# Antibody recognition of a mixed polar and hydrophobic site on HP0268

A surface that mixes charged side chains with hydrophobic ones poses a difficult chemical problem: a binder must cover the nonpolar groups without stranding polar ones away from water. The HP0268 domain-containing protein from Helicobacter presented such a site, spread across helix, strand and loop, and it was approached with an antibody Fv. All structures and binding effects described here were predicted by computation, and none was measured.

Target sequence: MDIKLAREHINQKPVKIAIKKLEEMLEAKKTDIFYCDKENSHKEITNLIEYFAKKGKHAYCREVRYGLDEGDYMYEIHIM

Starting Fv: VH: EVQLVESGGGLVQPGGSLRLSCAASGFTFKYHYIHWVRQAPGKGLEWVGWIETKDGSTDYADSVKGRFTISADTSKNTAYLQMNSLRAEDTAVYYCARGLPFFAYWGQGTLVTVSS VL: DIQMTQSPSSLSASVGDRVTITCRASQDVYDLLAWYQQKPGKAPKLLIYSADTLESGVPSRFSGSGSGTDFTLTISSLQPEDFATYYCQQSDGSLWTFGQGTKVEIK

Predicted starting complex, target first:
Amino acid sequence: MDIKLAREHINQKPVKIAIKKLEEMLEAKKTDIFYCDKENSHKEITNLIEYFAKKGKHAYCREVRYGLDEGDYMYEIHIM
Amino acid sequence: EVQLVESGGGLVQPGGSLRLSCAASGFTFKYHYIHWVRQAPGKGLEWVGWIETKDGSTDYADSVKGRFTISADTSKNTAYLQMNSLRAEDTAVYYCARGLPFFAYWGQGTLVTVSS
Amino acid sequence: DIQMTQSPSSLSASVGDRVTITCRASQDVYDLLAWYQQKPGKAPKLLIYSADTLESGVPSRFSGSGSGTDFTLTISSLQPEDFATYYCQQSDGSLWTFGQGTKVEIK
């Protein structure tokens, strides 16, 4: 199962990554926060949350705005 | 519109200290990864370290661990590189960059020269 | 540490030439590979990310291919503005590491 990382700018195609690979990257880079693109469906975000729940972790997800336009948002994910 | 502007470079003696700034504009600073990347004269690129600007998490290349510290002030939209115990081999142009997993935005760099 | 080795270190080419640059990782980095262009006195510029995806505004004569350990940047018809140094970069490990660079010079 894949997740899209937040695009760096509006005209960029989001980086797609397998959730297992994302977990490995977060451990290697020693970070618990990352940002997911607005194009992730509700199901894709739910799959991410359930993946970490099966590992005994809680994935807190909230929408964050980085601009004034309606499309200027992404999902902040914090793994605890 | 996104801009990263480094400042604070200059000449410093071995063993000295220097603080670089990376001033950000055109985006919400708090939700990003800011990297420092350096390039010694005539040499390639070397990643130095990074900060996640929401929670302040950092990591560093082995060559600078214990000597360099990255921080951020979200009220000023600025990341900092504090460099201590400077050595001749730290002489480089220092860039700040933004992105994960790849670096989509770069500043123009600031030169640090470590020389007696 | 994941080491990135580029080949060649430098090359001379004429406008219109097809140019190929390779990058080899010391271990599997999947598609977590980018290519950057740097001109003298300038910051690097992202060209290609995720091994084969063109960054916005990058001309279609640039292409990337490969996965795992072996990656290629190709310029199908070299233009005057393409004379620069090119770097690959992996993002898989705990560190970000760059190749040593490939300088493309005018013949």

Numbering runs sequentially along each chain. Binder residues are marked VH or VL, and unmarked residues belong to the target. Each variant was made from, and compared with, the running best, initially the starting Fv.

## CDR-H3 beside the target's E8 loop

The binder bearing VH Y105K was predicted to perform like the running best and was not kept. The tyrosine had rested against E8 and H9, whereas the lysine retained only H9 and formed no salt bridge with the nearby glutamate. Small gains and losses elsewhere accompanied the change, and the ring appeared dispensable in this setting.

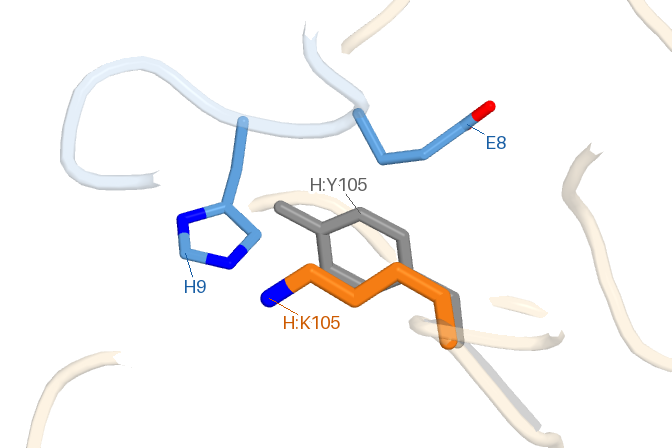
VH Y105K beside E8 and H9, with the old side chain in gray, the new one in orange and target residues in blue. Dashes in these pictures mark polar contacts in a single prediction; some don't hold up in repeat predictions, and the text doesn't count them.

The predicted effect of VH G99R was much weaker binding. The glycine had only grazed E8, and with arginine the complex could no longer be modelled reliably. An acidic neighbour might seem to invite a positive charge, but this CDR-H3 position may have lacked room for a side chain or needed glycine's backbone freedom.

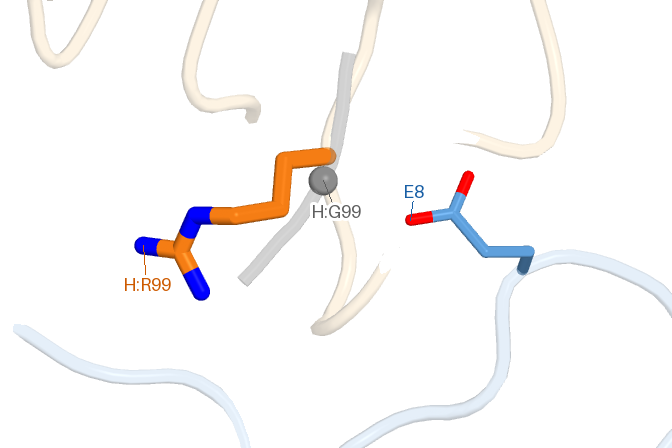
VH G99R shown with E8.

## CDR-H2, CDR-H3 and the light-chain contacts

The pairing of VH D55E with VL S94D was computed to stabilize binding and became the running best. The longer CDR-H2 acid stayed against I33, while the CDR-L3 position, previously in faint contact with A28 and K29, now hydrogen-bonded to K29 through its backbone. VH K54 settled against E76 and VH L100 against M25, although hydrogen bonds to Y35 and the Y66 backbone were lost. Neither substitution could be credited alone.

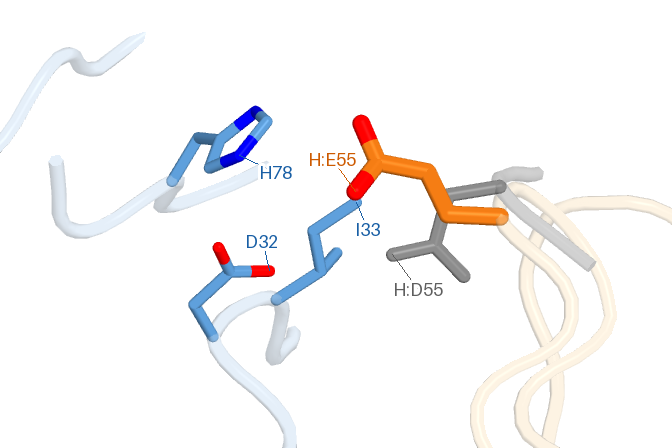
VH D55E shown with D32, I33 and H78.

The binder bearing VH K54W and VL E55Y was predicted to fall far below the running best. The lysine had formed a salt bridge with E76, and the glutamate had hydrogen-bonded to H9 and Q12. No dependable binding mode emerged with the aromatics. Removing polar anchors from both chains was a plausible cause, but their shares could not be separated.

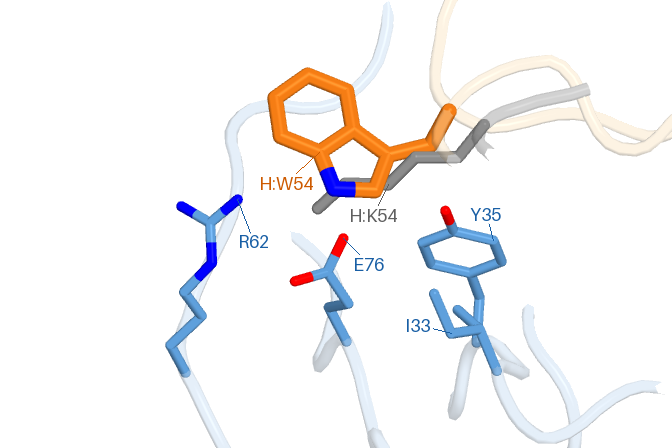
VH K54W shown with I33, Y35, R62 and E76.

For VH G99K, the expected effect was a large loss of binding. As with arginine, a glycine that scarcely met E8 gave way to a long cation, and the placement of the Fv became uncertain. Lysine's slimmer end offered no relief, consistent with a constraint on space or loop shape.

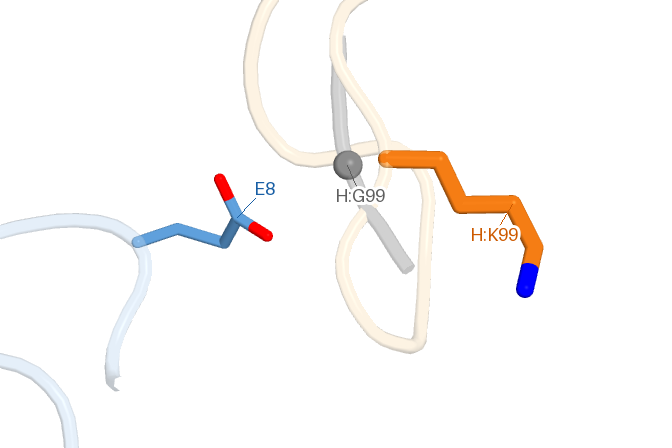
VH G99K near E8, with the variant laid onto the earlier design's pose.

VL Y49W was computed to be strongly destabilizing for binding. This framework tyrosine had lain along Q12, K13 and V15 and hydrogen-bonded to the K13 backbone. Tryptophan extended the contact to P14 but lost that bond, and VL T53 lost contact with K13. The extra surface apparently could not replace a well-placed hydroxyl.

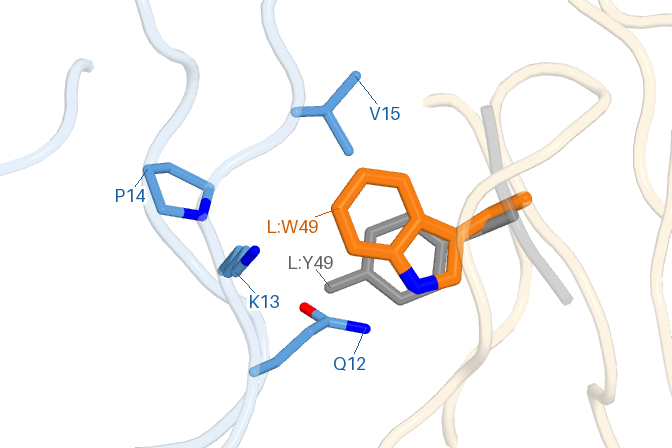
VL Y49W shown with Q12, K13, P14 and V15.

The binder bearing VH W50Y and VL E55Y underperformed the running best in the prediction. In CDR-H2, packing against K29 and T31 was exchanged for hydrogen bonds to the K29 and K30 backbone. In CDR-L2, hydrogen bonds to H9 and Q12 were exchanged for packing. Either trade could have been costly. Because VL E55Y was compatible with a defined complex here, the earlier loss of a binding mode probably involved VH K54W.

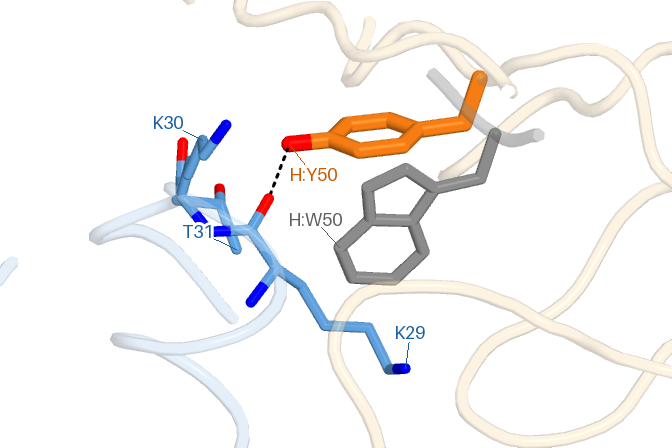
VH W50Y shown with K29, K30 and T31.

The computed result of VH S57Q, VH Y105H and VL Y30R together was weaker binding. Glutamine added hydrogen bonds to T31 and D32 where serine had simply touched T31. Histidine largely withdrew from E8 and H9, and arginine gave up the tyrosine's contact with K21 for a salt bridge to D2. VH L100 also left M25. The new polar bonds may not have repaid the lost packing, though no single substitution could be blamed.

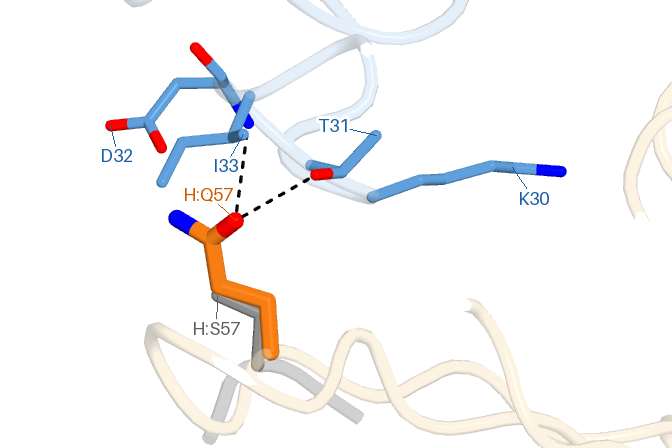
VH S57Q shown with K30, T31, D32 and I33.

## CDR-H1 and the neighbouring loops

The combination of VH K30Y, VH G99Q and VL L32K was predicted to destabilize binding severely. The original residues had made only glancing contact with Y35, E8 and I17, respectively, and the variant yielded no trustworthy complex. Replacement of VH G99 was the natural suspect, which would mean that even a neutral side chain was unwelcome, but the accompanying substitutions left this unproven.

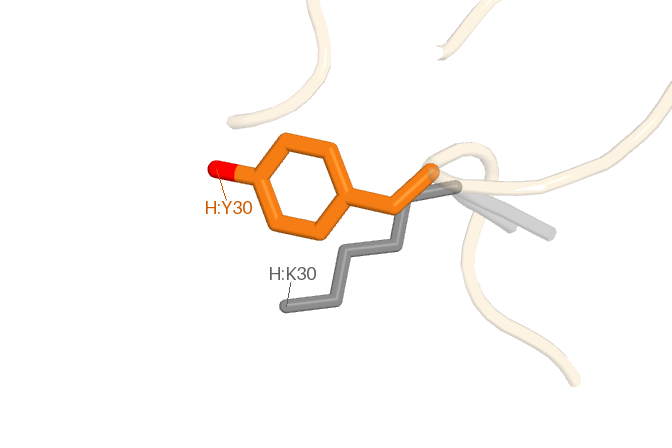
VH K30Y with the variant laid onto the earlier design's pose, where no target residue is close enough to be drawn.

The binder bearing VH Y31K, VH E52Q and VH E55D was predicted to trail the running best. The CDR-H1 tyrosine had covered Y35, V64 and M74, of which lysine retained only Y35. Glutamine stayed against I33, as did the restored aspartate, which added a hydrogen bond to T31. Reduced coverage of the hydrophobic strand surface was one plausible cost, along with looser contact between VH K54 and E76.

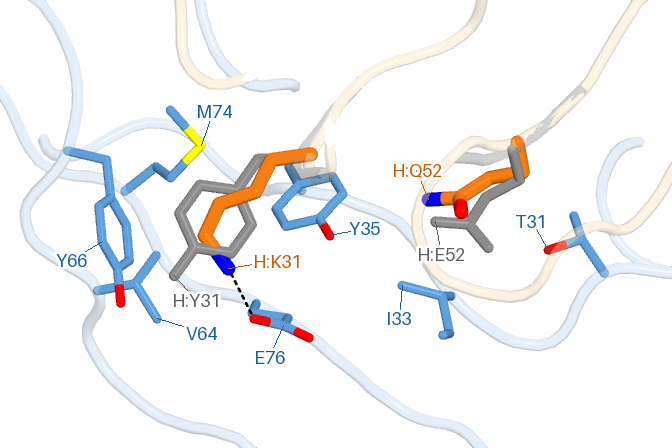
VH Y31K and VH E52Q shown with T31, I33, Y35, V64, Y66, M74 and E76.

The modelled effect of VH Y31W with VH Y33L was to weaken binding. Tryptophan preserved the old contacts and reached R65 and Y66 as well. Leucine, however, made no lasting contact, whereas VH Y33 had leaned on Y35 and hydrogen-bonded to the I33 backbone. That loss was the likelier explanation, since leucine cannot satisfy an exposed strand edge, although the substitutions were not tried separately.

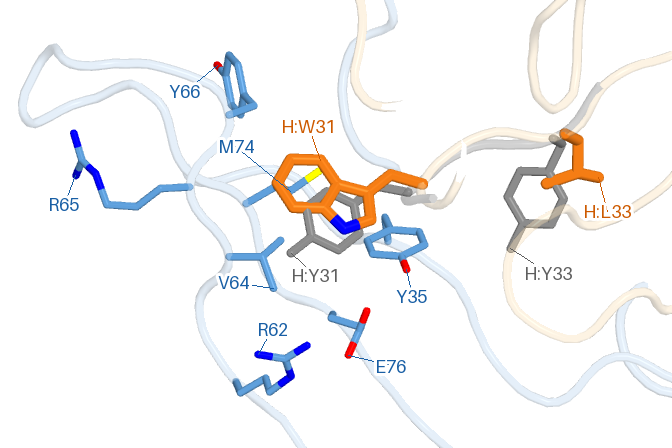
VH Y31W and VH Y33L shown with Y35, R62, V64, R65, Y66, M74 and E76.

VH L100R was computed to be highly destabilizing for binding. The leucine had touched M25, while its backbone hydrogen-bonded to E8. Arginine kept that bond but left M25 for E8, Y35, M74 and the R7 backbone. VH P101 and VL Y49 both lost V15. Despite its wider reach, the charged side chain seemed to disturb the surrounding hydrophobic fit.

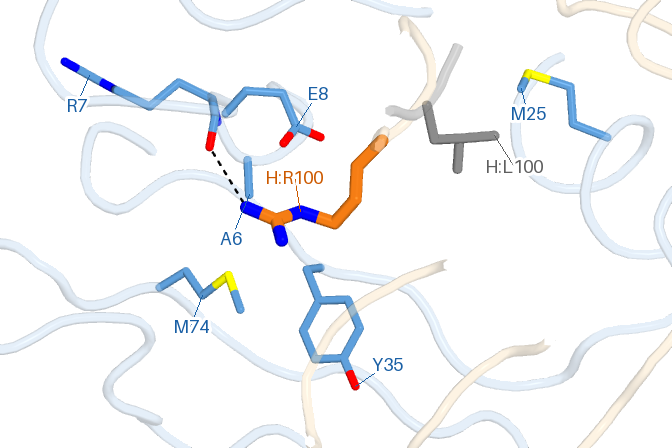
VH L100R shown with A6, R7, E8, M25, Y35 and M74.

The binder bearing VH Y31R, VH W50L and VL L95M was predicted to match the running best, which stayed in place. Unlike lysine, arginine maintained contact with Y35, V64 and M74, and it hydrogen-bonded to the R65 backbone, albeit near the like-charged R62. Leucine kept K29 but not T31, which VH Y33 took up. Methionine remained as marginal to K29 as its predecessor. Neither aromatic appeared indispensable, though gains and losses may have cancelled.

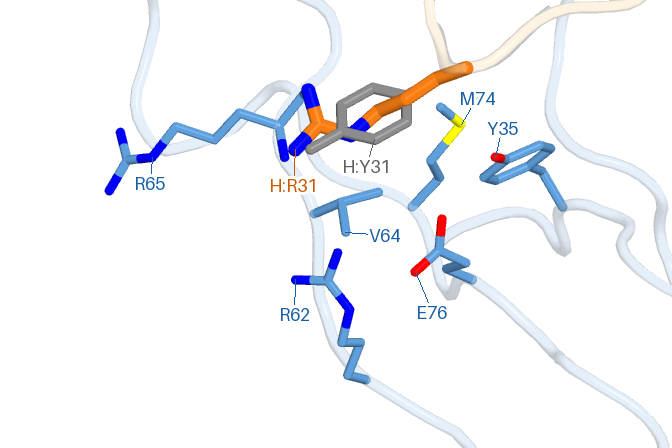
VH Y31R shown with Y35, R62, V64, R65, M74 and E76.

## The strand edge, CDR-L2 and the helix face

The predicted effect of VH E52N was stronger binding, and this variant became the running best. Glutamate had merely rested against I33, whereas asparagine hydrogen-bonded to T31 and the I33 backbone. Nearby, VH E55 gained bonds to T31 and the D32 backbone. The short amide, able both to donate and to accept, probably fitted the strand edge well. Neutrality alone seemed insufficient for these bonds, because the longer glutamine had not made them.

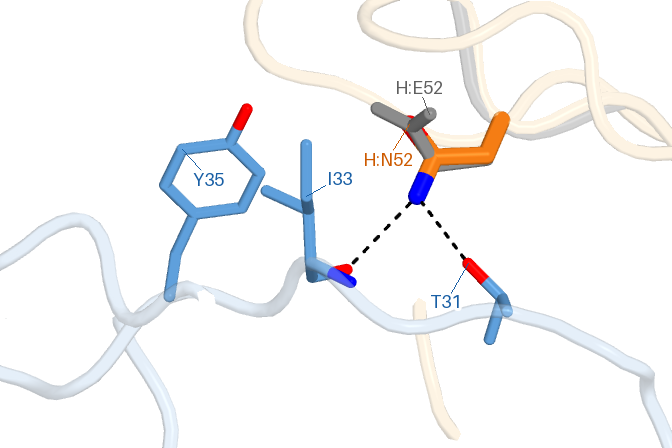
VH E52N shown with T31, I33 and Y35.

VL E55H was predicted to destabilize binding. The glutamate's hydrogen bonds to H9 and Q12 disappeared, leaving histidine in only slight contact with Q12, and VL S56 lost N11. Tyrosine had also failed to preserve these bonds, suggesting that the loop preferred a flexible carboxylate to a ring.

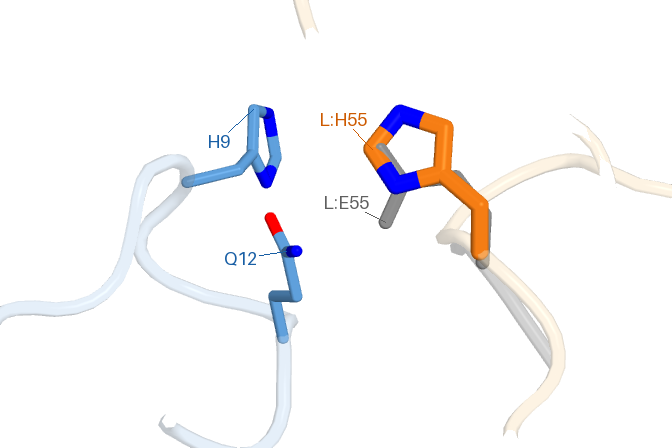
VL E55H shown with H9 and Q12.

The binder bearing VH K54R, VH L100F and VH P101L was predicted to outperform the running best and replaced it. Arginine preserved the salt bridge with E76. Phenylalanine gave up the backbone bond to E8 but extended its packing from M25 to L5 and K29, while leucine kept proline's contact with L5 and traded V15 for M25. The backbones of VL S91 and VL G93 regained hydrogen bonds to K29. A better-filled hydrophobic patch was a reasonable explanation, but credit belonged to the set.

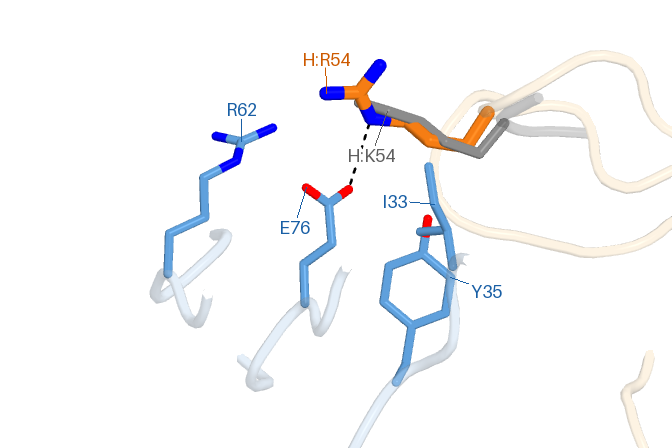
VH K54R shown with I33, Y35, R62 and E76.

The expected effect of VH Y31D, VH L101R and VH F102L was far weaker binding. Aspartate still touched Y35 and V64 but brought a negative charge near E76. Arginine left M25 and formed a salt bridge with E8, while VH R98 lost its own. Leucine moved to E8 from the phenylalanine's place against V15. The new salt bridge thus appeared only to displace an existing one, and CDR-H2 also lost backbone bonds to D32 and I33.

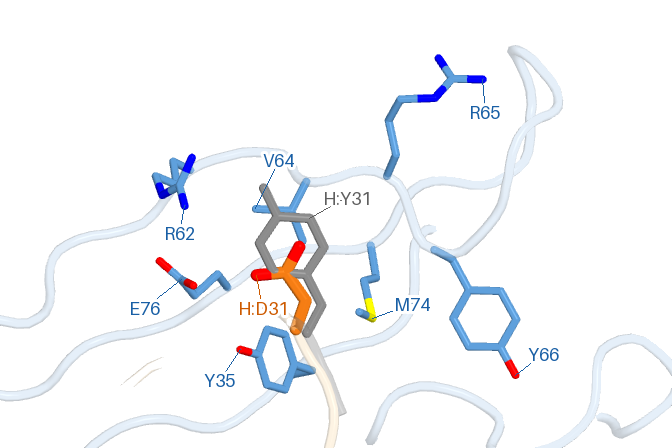
VH Y31D shown with Y35, R62, V64, R65, Y66, M74 and E76.

## What the target wants from a binder

The best design overall carried VH E52N, K54R, D55E, L100F and P101L, together with VL S94D. It was predicted to bind far better than the starting Fv, with a confidently modelled interface.

Final Fv: VH: EVQLVESGGGLVQPGGSLRLSCAASGFTFKYHYIHWVRQAPGKGLEWVGWINTREGSTDYADSVKGRFTISADTSKNTAYLQMNSLRAEDTAVYYCARGFLFFAYWGQGTLVTVSS VL: DIQMTQSPSSLSASVGDRVTITCRASQDVYDLLAWYQQKPGKAPKLLIYSADTLESGVPSRFSGSGSGTDFTLTISSLQPEDFATYYCQQSDGDLWTFGQGTKVEIK

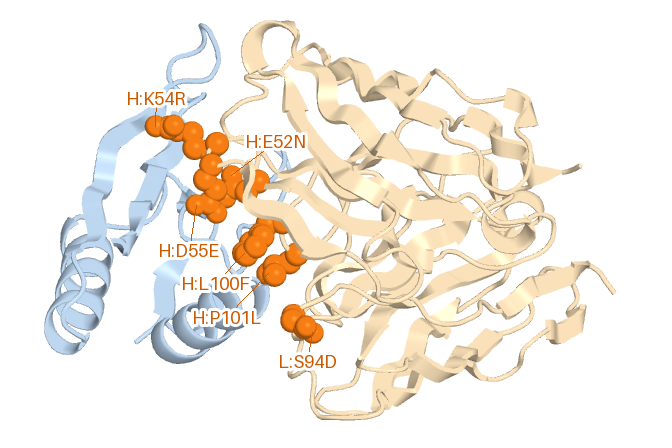
The final complex, with the target in pale blue, the binder in pale orange and side chains that differ from the start as orange spheres.

The predictions favored hydrophobic residues at VH 100 to 102, covering L5, M25 and V15, beside a glycine at VH 99. Along the strands, they favored a broad side chain at VH 31 over Y35 and V64, with tyrosine at VH 33 and asparagine at VH 52 bonding to the I33 backbone. Glutamate at VH 55 supported this network, and a cation at VH 54 paired with E76. The loop from E8 to K13 was best served by VH R98, VL E55 and the hydroxyl of VL Y49, while VH W50 and CDR-L3 held K29.

The predictions disfavored long side chains at VH 99, positive charge in the hydrophobic part of CDR-H3, and rings that sacrificed existing hydrogen bonds at VL 49 or VL 55. Added contacts were a poor guide when they displaced these anchors.